# Reading a nanobody interface with ErpA, swap by swap

The target is ErpA, a bacterial iron-sulfur cluster insertion protein: MGVTLTEKAAGEVKKIITDQSLPEGTVLRVGVQGGGCSGFSYSLNFDTDTSDKDRVVEVHGVKMAVEKKFDPYLDGTVLDFYDGLEKRGFVFNNPNVAKSCGCGSSFQV

The starting binder is a nanobody: EVQLVESGGGLVKPGGSLRLSCAASGFALSRFSMAWFRQAPGKEREFVSKIDALGQPDYADSVKGRFTISRDNAKNSLYLQMNSLRAEDTAVYYCARYKDKYEDGPDIWGQGTLVTVSS

Folding the sequences together gives this model.
């Protein structure tokens, strides 16, 4: 199952990579950190290196790395992007979540 | 050499504003989750705000709506705009870089900047 992203989210990630002049081979690293408003928060980083601790996939032209230890927290999660008049930003749709913060970057399991 | 250097702390009256800055050197701040933490005398260091590599912010409940985290990738700097300051916001404020993989929590800290909110 794993973590994936929508075509719209991938487009935004590619735009950010280009706008920040990040190197070819940049991966989007998705993880979980303690903290945030609900006890856990998503970690989103750019990186150029992975190891056998990572699950690496390419989705819509974006390479993603997810540490294997986060599978119980993130399995089935979809990263989407909303670009509306009132809201603009990335949203995590995570089936493992009991409750999320209003911003969408923090959660409880 | 990787460094974070905070500035902008000072004395301010309740209801006032301050803007903290954090200059990063030795790494591209835009690749990491960056954060502000604070520590009041006699208390544990506590989370204030975080911004991820995609520009998505998060805030502790105690500061939400009053503080705004931001960054300027061209200047390799992180900022914290603090409005509607209260006496309980008095603390040393630290800029921090989260580890990018394999372990949780910050791995690089600044030396801190003191904010005093006093009536």
């Amino acid at each position: 199952m794993g973590v994936t992203l929508t075509e719209k989210a991938a487009g935004e990630v590619k735009k950010i990579i280009t706008d920040q002049s990040l190197p070819e081979g940049t991966v989007l690293r998705v993880g979980v950190q303690g903290g945030g408003c609900s006890g856990f928060s998503y970690s989103l980083n750019f990186d150029t290196d992975t190891s056998d601790k990572d699950r690496v996939v390419e989705v819509h032209g974006v390479k993603m790395a997810v540490e294997k230890k986060f599978d119980p927290y993130l399995d089935g999660t979809v990263l989407d992007f909303y670009d509306g008049l009132e809201k603009r930003g990335f949203v995590f749709n995570n089936p493992n979540v009991a409750k999320s913060c209003g911003c969408g970057s923090s959660f409880q399991v | 050499e990787v460094q974070l250097v905070e500035s902008g702390g000072g004395l301010v009256k309740p209801g006032g504003s301050l803007r903290l800055s954090c200059a990063a050197s030795g790494f591209a701040l835009s690749r990491f989750s960056m954060a502000w933490f604070r520590q009041a005398p006699g208390k544990e260091r506590e989370f204030v705000s975080k911004i991820d590599a995609l520009g998505q912010p998060d805030y502790a409940d105690s500061v939400k709506g009053r503080f705004t985290i931001s960054r300027d990738n061209a200047k390799n700097s992180l900022y914290l705009q603090m409005n509607s300051l209260r006496a309980e916001d008095t603390a040393v404020y630290y800029c921090a870089r989260y580890k990018d993989k394999y372990e949780d929590g910050p791995d690089i800290w600044g030396q801190g900047t003191l904010v005093t909110v006093s009536s």

Residues are numbered sequentially along each chain, not by an antibody scheme. Every structure and binding effect here is computed, and none has been measured.

The site centers on the ErpA strand running from Ser41 to Asp47. The nanobody's first two binding loops, CDR1 and CDR2, make backbone hydrogen bonds to it, while its Leu54 sits among ErpA's hydrophobic Ile16, Leu28, Leu44, Phe46 and Phe90. The third loop, CDR3, reaches a largely acidic patch containing ErpA's Asp47, Asp49, Asp54 and Glu67.

Each variant is built from, and compared with, the best design so far: the incumbent.

## 1. D100N

With D100N, the nanobody is predicted to bind more tightly. In CDR3, Asp100 sits close to ErpA's Asp47, another negative charge. Asparagine has a similar shape and still touches the target's Asn45, though a backbone hydrogen bond there is lost. Relief of repulsion is the likely benefit, and the binder's Lys50 also gains a hydrogen bond to ErpA's Ser41. The swap is kept.

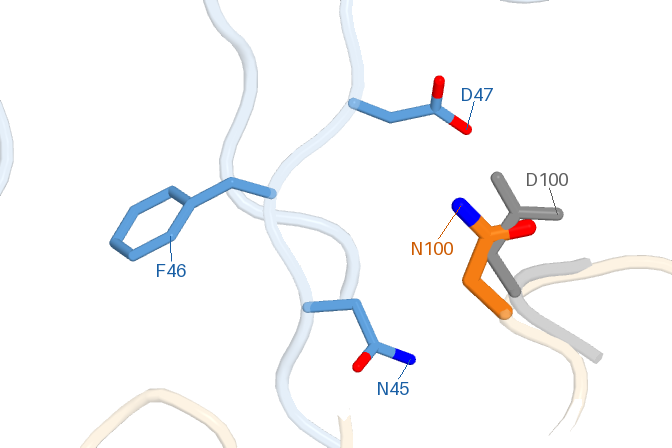
D100N, with the old side chain in gray, the new one in orange, and ErpA's Asn45, Phe46 and Asp47 in blue. Only one of the repeated predictions is pictured each time, with dashes for its possible hydrogen bonds; some don't hold up in repeat predictions, and the text doesn't count them.

## 2. S30L/A53V/K101N

S30L/A53V/K101N is less likely to bind, by the model, and is dropped. In the incumbent, Ser30 hydrogen-bonds to ErpA's Gln20, Ala53 lies against the central strand, and Lys101 forms salt bridges with ErpA's Asp47 and Asp49. The variant cannot be placed reliably on the target, so its contacts cannot tell us which swap does the damage.

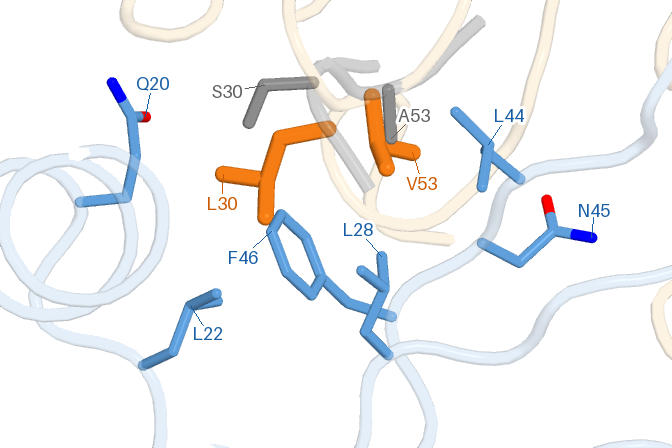
A53V and S30L near ErpA's Gln20, Leu44, Asn45 and Phe46.

## 3. Q56N/D58Y

Computed binding goes down with Q56N/D58Y, so the incumbent stays. In CDR2, Asn56 preserves glutamine's contacts with ErpA's Phe90. Tyr58 trades a hydrogen bond to the target's Ser106 for one to its Tyr42 backbone. Several CDR3 contacts disappear, which suggests that accommodating the ring may shift the nanobody.

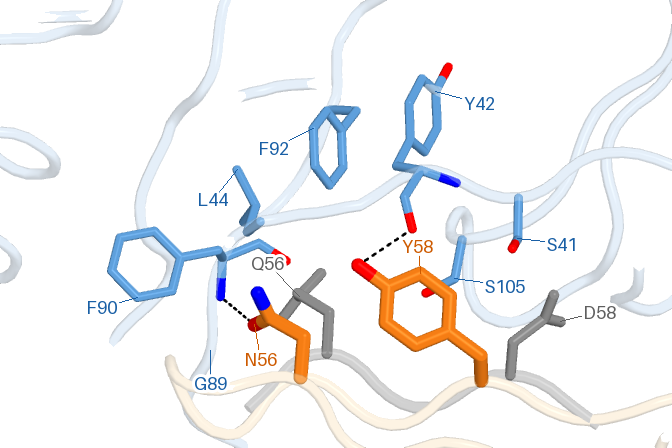
D58Y and Q56N with ErpA's Ser41, Tyr42, Phe90 and Ser105.

## 4. S30G/Y102L

The model rates S30G/Y102L less likely to bind, and it is set aside. The binder's Tyr102 hydrogen-bonds to ErpA's Ser51 and Asp54, which a leucine side chain cannot do, while glycine removes the hydroxyl that reaches the target's Gln20. Either loss could matter, but no trustworthy structure of this complex emerges.

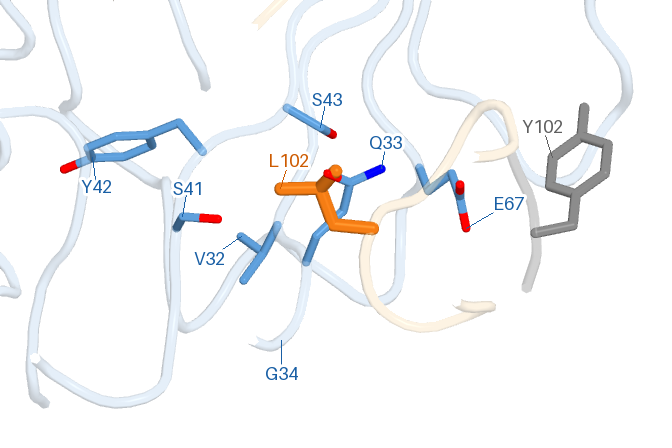
Y102L overlaid on the incumbent's pose, with ErpA's Gln33, Tyr42 and Glu67.

## 5. P57M

P57M raises computed binding and joins the incumbent. Proline and methionine make the same backbone hydrogen bond from CDR2 to ErpA's Ser105, so the contacts do not explain the gain. Removing proline's rigid ring may let the loop settle more comfortably.

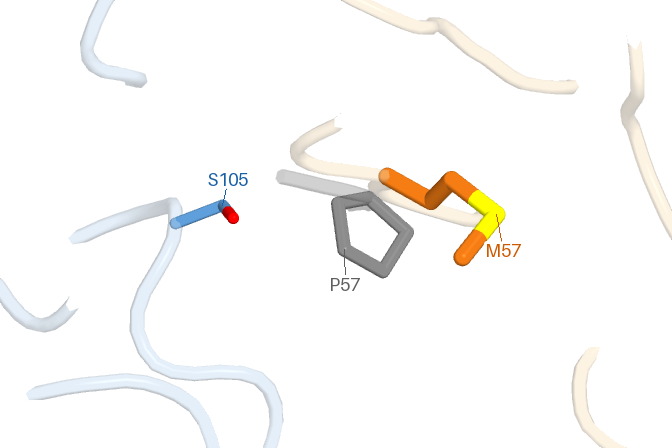
P57M beside ErpA's Ser105.

## 6. S30E/A53T

S30E/A53T is predicted to bind more weakly and is not kept. Glu30 loses serine's hydrogen bond to ErpA's Gln20. Thr53 finds hydrogen bonds to the target's Asn45 and Phe46 but gives up backbone pairing with its Leu44. A branched side chain may fit poorly so close to the strand, though either swap could be responsible.

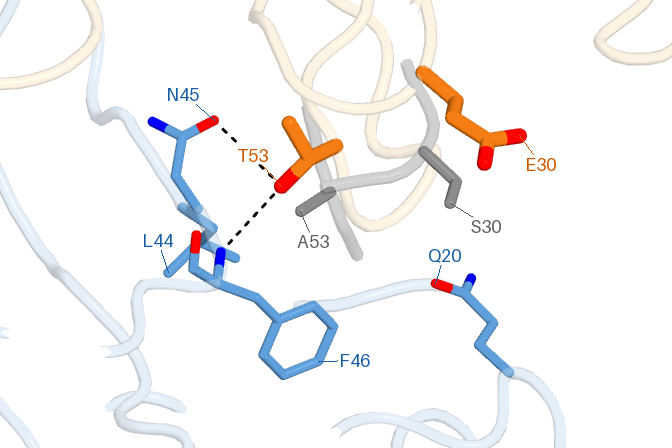
A53T and S30E with ErpA's Gln20, Leu44, Asn45 and Phe46.

## 7. S30R/K50N

Computed binding falls sharply with S30R/K50N, leaving the incumbent in place. Arg30 still hydrogen-bonds to ErpA's Gln20. In CDR2, however, the shorter Asn50 loses lysine's bonds to the target's Ser41 and Tyr42 and only grazes its Gln33. Lost reach at position 50 looks the likelier cause, although the pair is not separated.

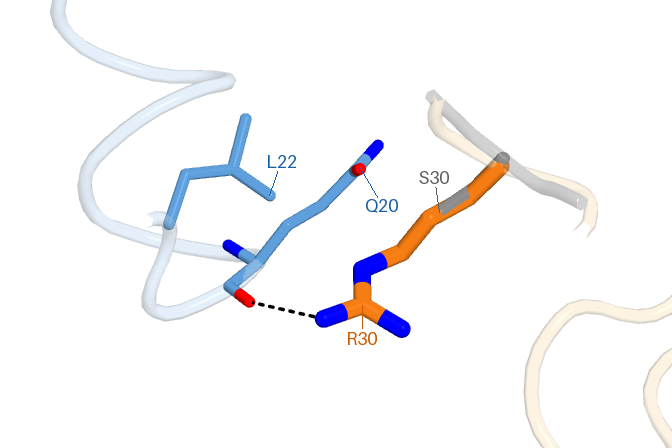
S30R next to ErpA's Gln20 and Leu22.

## 8. Q56N/N100Y/K101S

Weaker binding is predicted for Q56N/N100Y/K101S, which is discarded. Asn56 loses the hydrogen bond to ErpA's Phe90, and Tyr100 exchanges bonds with the target's Gln33 and Ser43 for contact with its Arg29 and Asp47. Ser101 cannot replace lysine's salt bridges. Each swap sacrifices polar contacts, so all may contribute.

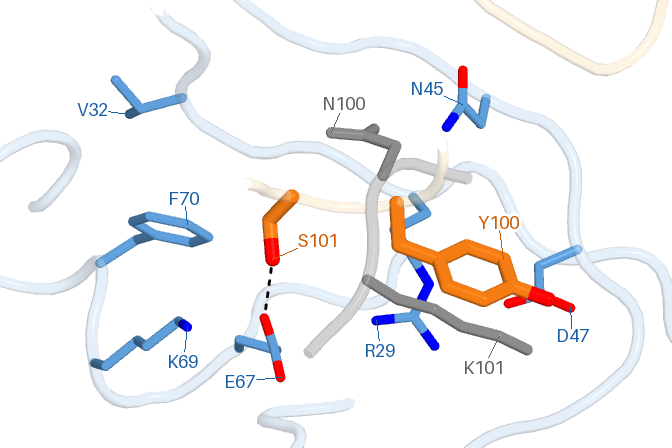
N100Y and K101S among ErpA's Arg29, Asn45, Asp47 and Glu67.

## 9. G55V/D58N/K99R

G55V/D58N/K99R is predicted to bind more tightly and becomes the incumbent. Where Asp58 rested against ErpA's Ser105, Asn58 meets the target's Gly36 and hydrogen-bonds to its Ser41 and Ser106. Position 99 moves its backbone bond from ErpA's Asn45 to Gln33, and position 55 makes no lasting contact before or after. An amide that both donates and accepts hydrogen bonds plausibly suits those serines, but the gain belongs to the trio.

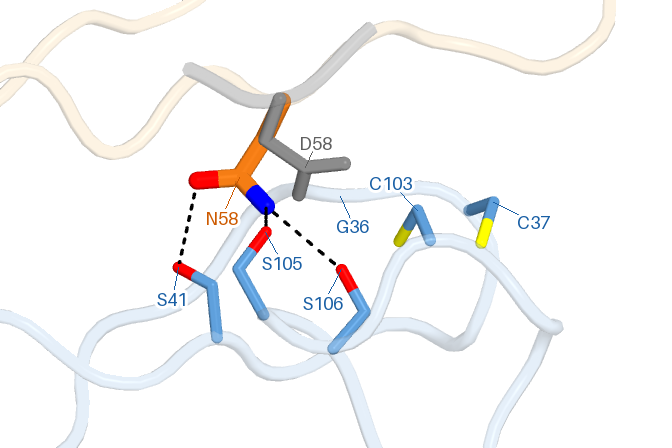
D58N with ErpA's Gly36, Ser41, Ser105 and Ser106.

## 10. A53Y

A53Y is predicted to bind far more weakly and is rejected. Tyr53 still touches ErpA's Asn45 and Phe46, but backbone pairing with its Leu44 is lost, as it was with threonine. The binder's Ser33, Asn58 and Arg99 lose hydrogen bonds too. The ring probably needs more room than this close approach allows.

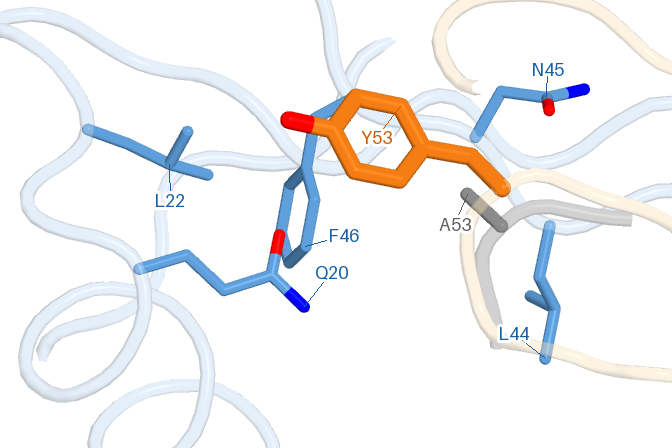
A53Y alongside ErpA's Leu44, Asn45 and Phe46.

## 11. K50V/Y98W

K50V/Y98W lowers computed binding, and the incumbent holds. Valine cannot make Lys50's hydrogen bonds to ErpA's Gln33 and Ser41. Trp98 stays against that glutamine but lacks tyrosine's bond to the target's Gly34 backbone. Both swaps remove hydrogen bonds from a polar surface, which may explain the decline.

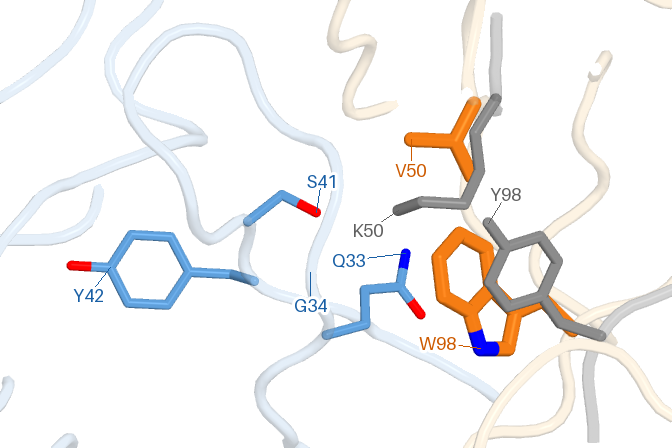
Y98W and K50V near ErpA's Gln33, Gly34, Ser41 and Tyr42.

## 12. N58L/K101N/D104S

With N58L/K101N/D104S, computed binding drops steeply, and none of the swaps is kept. Leu58 remains in contact but cannot hydrogen-bond to ErpA's serines. Asn101 gives up the salt bridges, and Ser104 loses touch with the target's Gln33 and Gly34. These losses probably add up, in unknown shares.

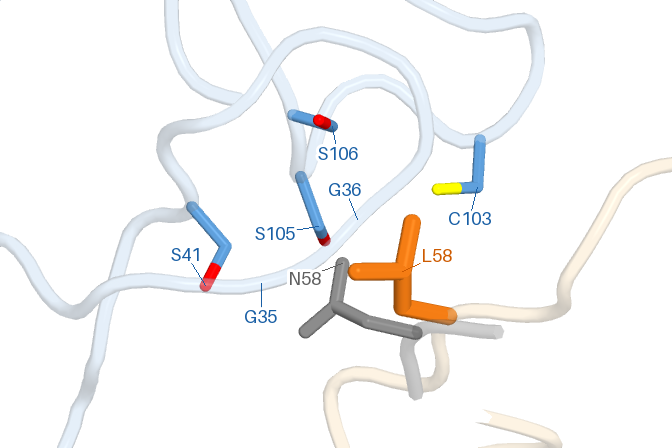
N58L among ErpA's Gly36, Ser41, Cys103 and Ser106.

## 13. A28S/R31F

Tighter binding is predicted for A28S/R31F, and both CDR1 swaps carry forward. Phe31 retains arginine's backbone pairing with ErpA's Phe46 and its contact with the target's Leu22. It also lies against ErpA's Pro23, Phe46, Asp47 and Thr48. Position 28 has no stable contact either way, so the ring's broader fit is the likelier explanation, though it is not tested alone.

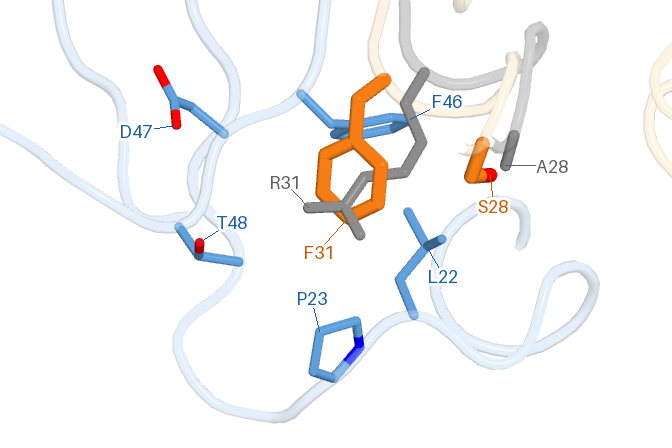
R31F and A28S with ErpA's Leu22, Pro23, Phe46, Asp47 and Thr48.

## 14. D104E

D104E leaves computed binding about the same, so the incumbent keeps aspartate. Glu104 loses contact with ErpA's Gln33 and Gly34, while the binder's Asn100 gains a hydrogen bond to the target's Asn45. Either these changes offset each other or Asp104 contributes little.

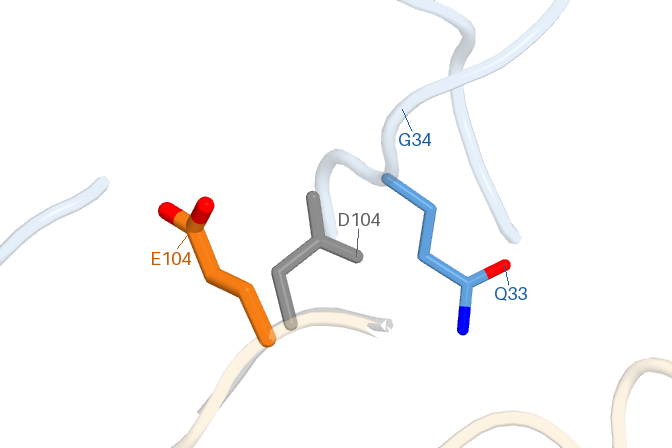
D104E beside ErpA's Gln33 and Gly34.

## 15. S33A

Predicted binding is essentially unchanged by S33A, which is not adopted. In CDR1, Ala33 loses serine's side-chain hydrogen bonds to ErpA's Gln33 and Asn45 but keeps the backbone bond to the latter. The hydroxyl appears dispensable.

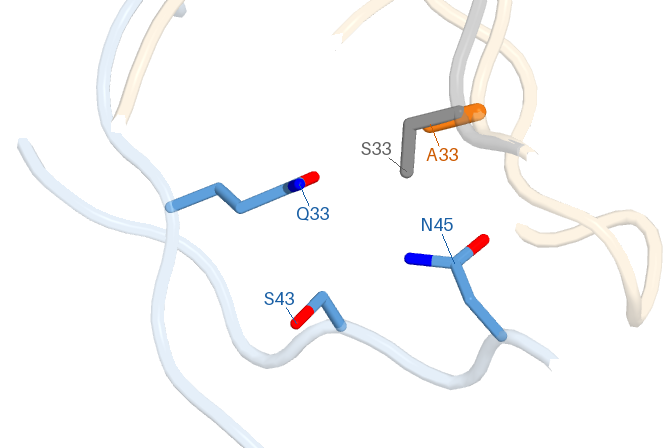
S33A with ErpA's Gln33, Ser43 and Asn45.

## 16. K101D

K101D sends computed binding far down, so lysine stays. Its salt bridges to ErpA's Asp47 and Asp49 vanish, and Asp101 merely brushes the target's Glu67. Although ErpA's positive Arg29 is nearby, the acidic residues seem to set the charge preference here.

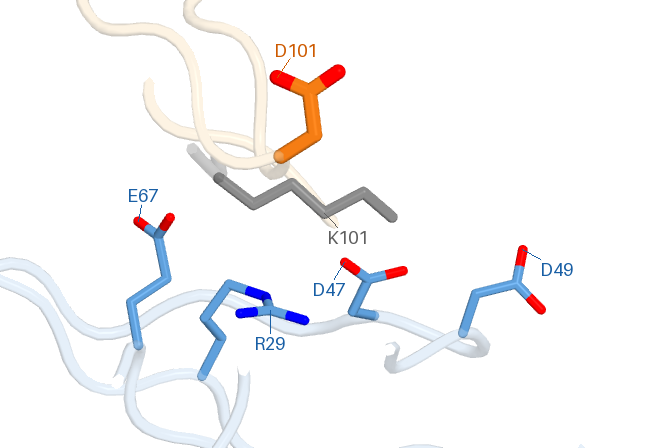
K101D with ErpA's Arg29, Asp47, Asp49 and Glu67.

## What ErpA wants from a binder

The best design in the series carries A28S/R31F/G55V/P57M/D58N/K99R/D100N and is predicted to bind far more tightly than the start, with a confidently modelled interface.

Its sequence is: EVQLVESGGGLVKPGGSLRLSCAASGFSLSFFSMAWFRQAPGKEREFVSKIDALVQMNYADSVKGRFTISRDNAKNSLYLQMNSLRAEDTAVYYCARYRNKYEDGPDIWGQGTLVTVSS

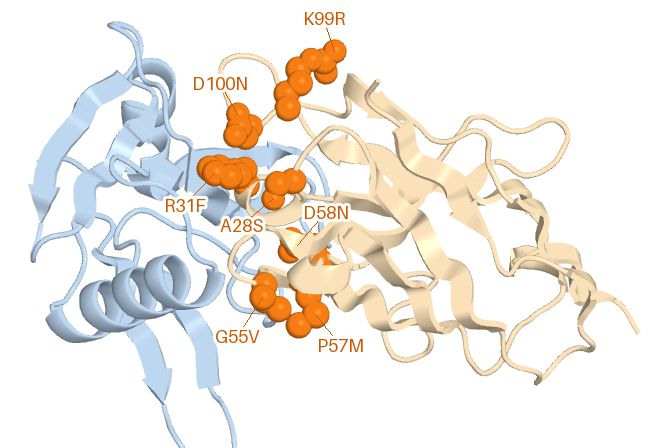
The final complex, with ErpA in pale blue, the nanobody in pale orange, and side chains that differ from the start as orange spheres.

The predictions favor close backbone pairing with ErpA's central strand through binder positions 31, 53 and 54. Position 53 does best with a small alanine, and every variant with something larger there fares worse. Phenylalanine appears to suit position 31, and Leu54 fills the hydrophobic patch, though it is never varied.

At the acidic patch, they favor a positive Lys101 and a neutral Asn100 on the binder, and disfavor aspartate at either position. Combined swaps suggest, less firmly, keeping the binder's hydrogen-bonding Ser30, Lys50, Asn58, Tyr98 and Tyr102, whereas position 33 tolerates alanine and position 104 glutamate. By the model, the clearest things to avoid are bulk at position 53 and negative charge facing ErpA's Asp47 and Asp49.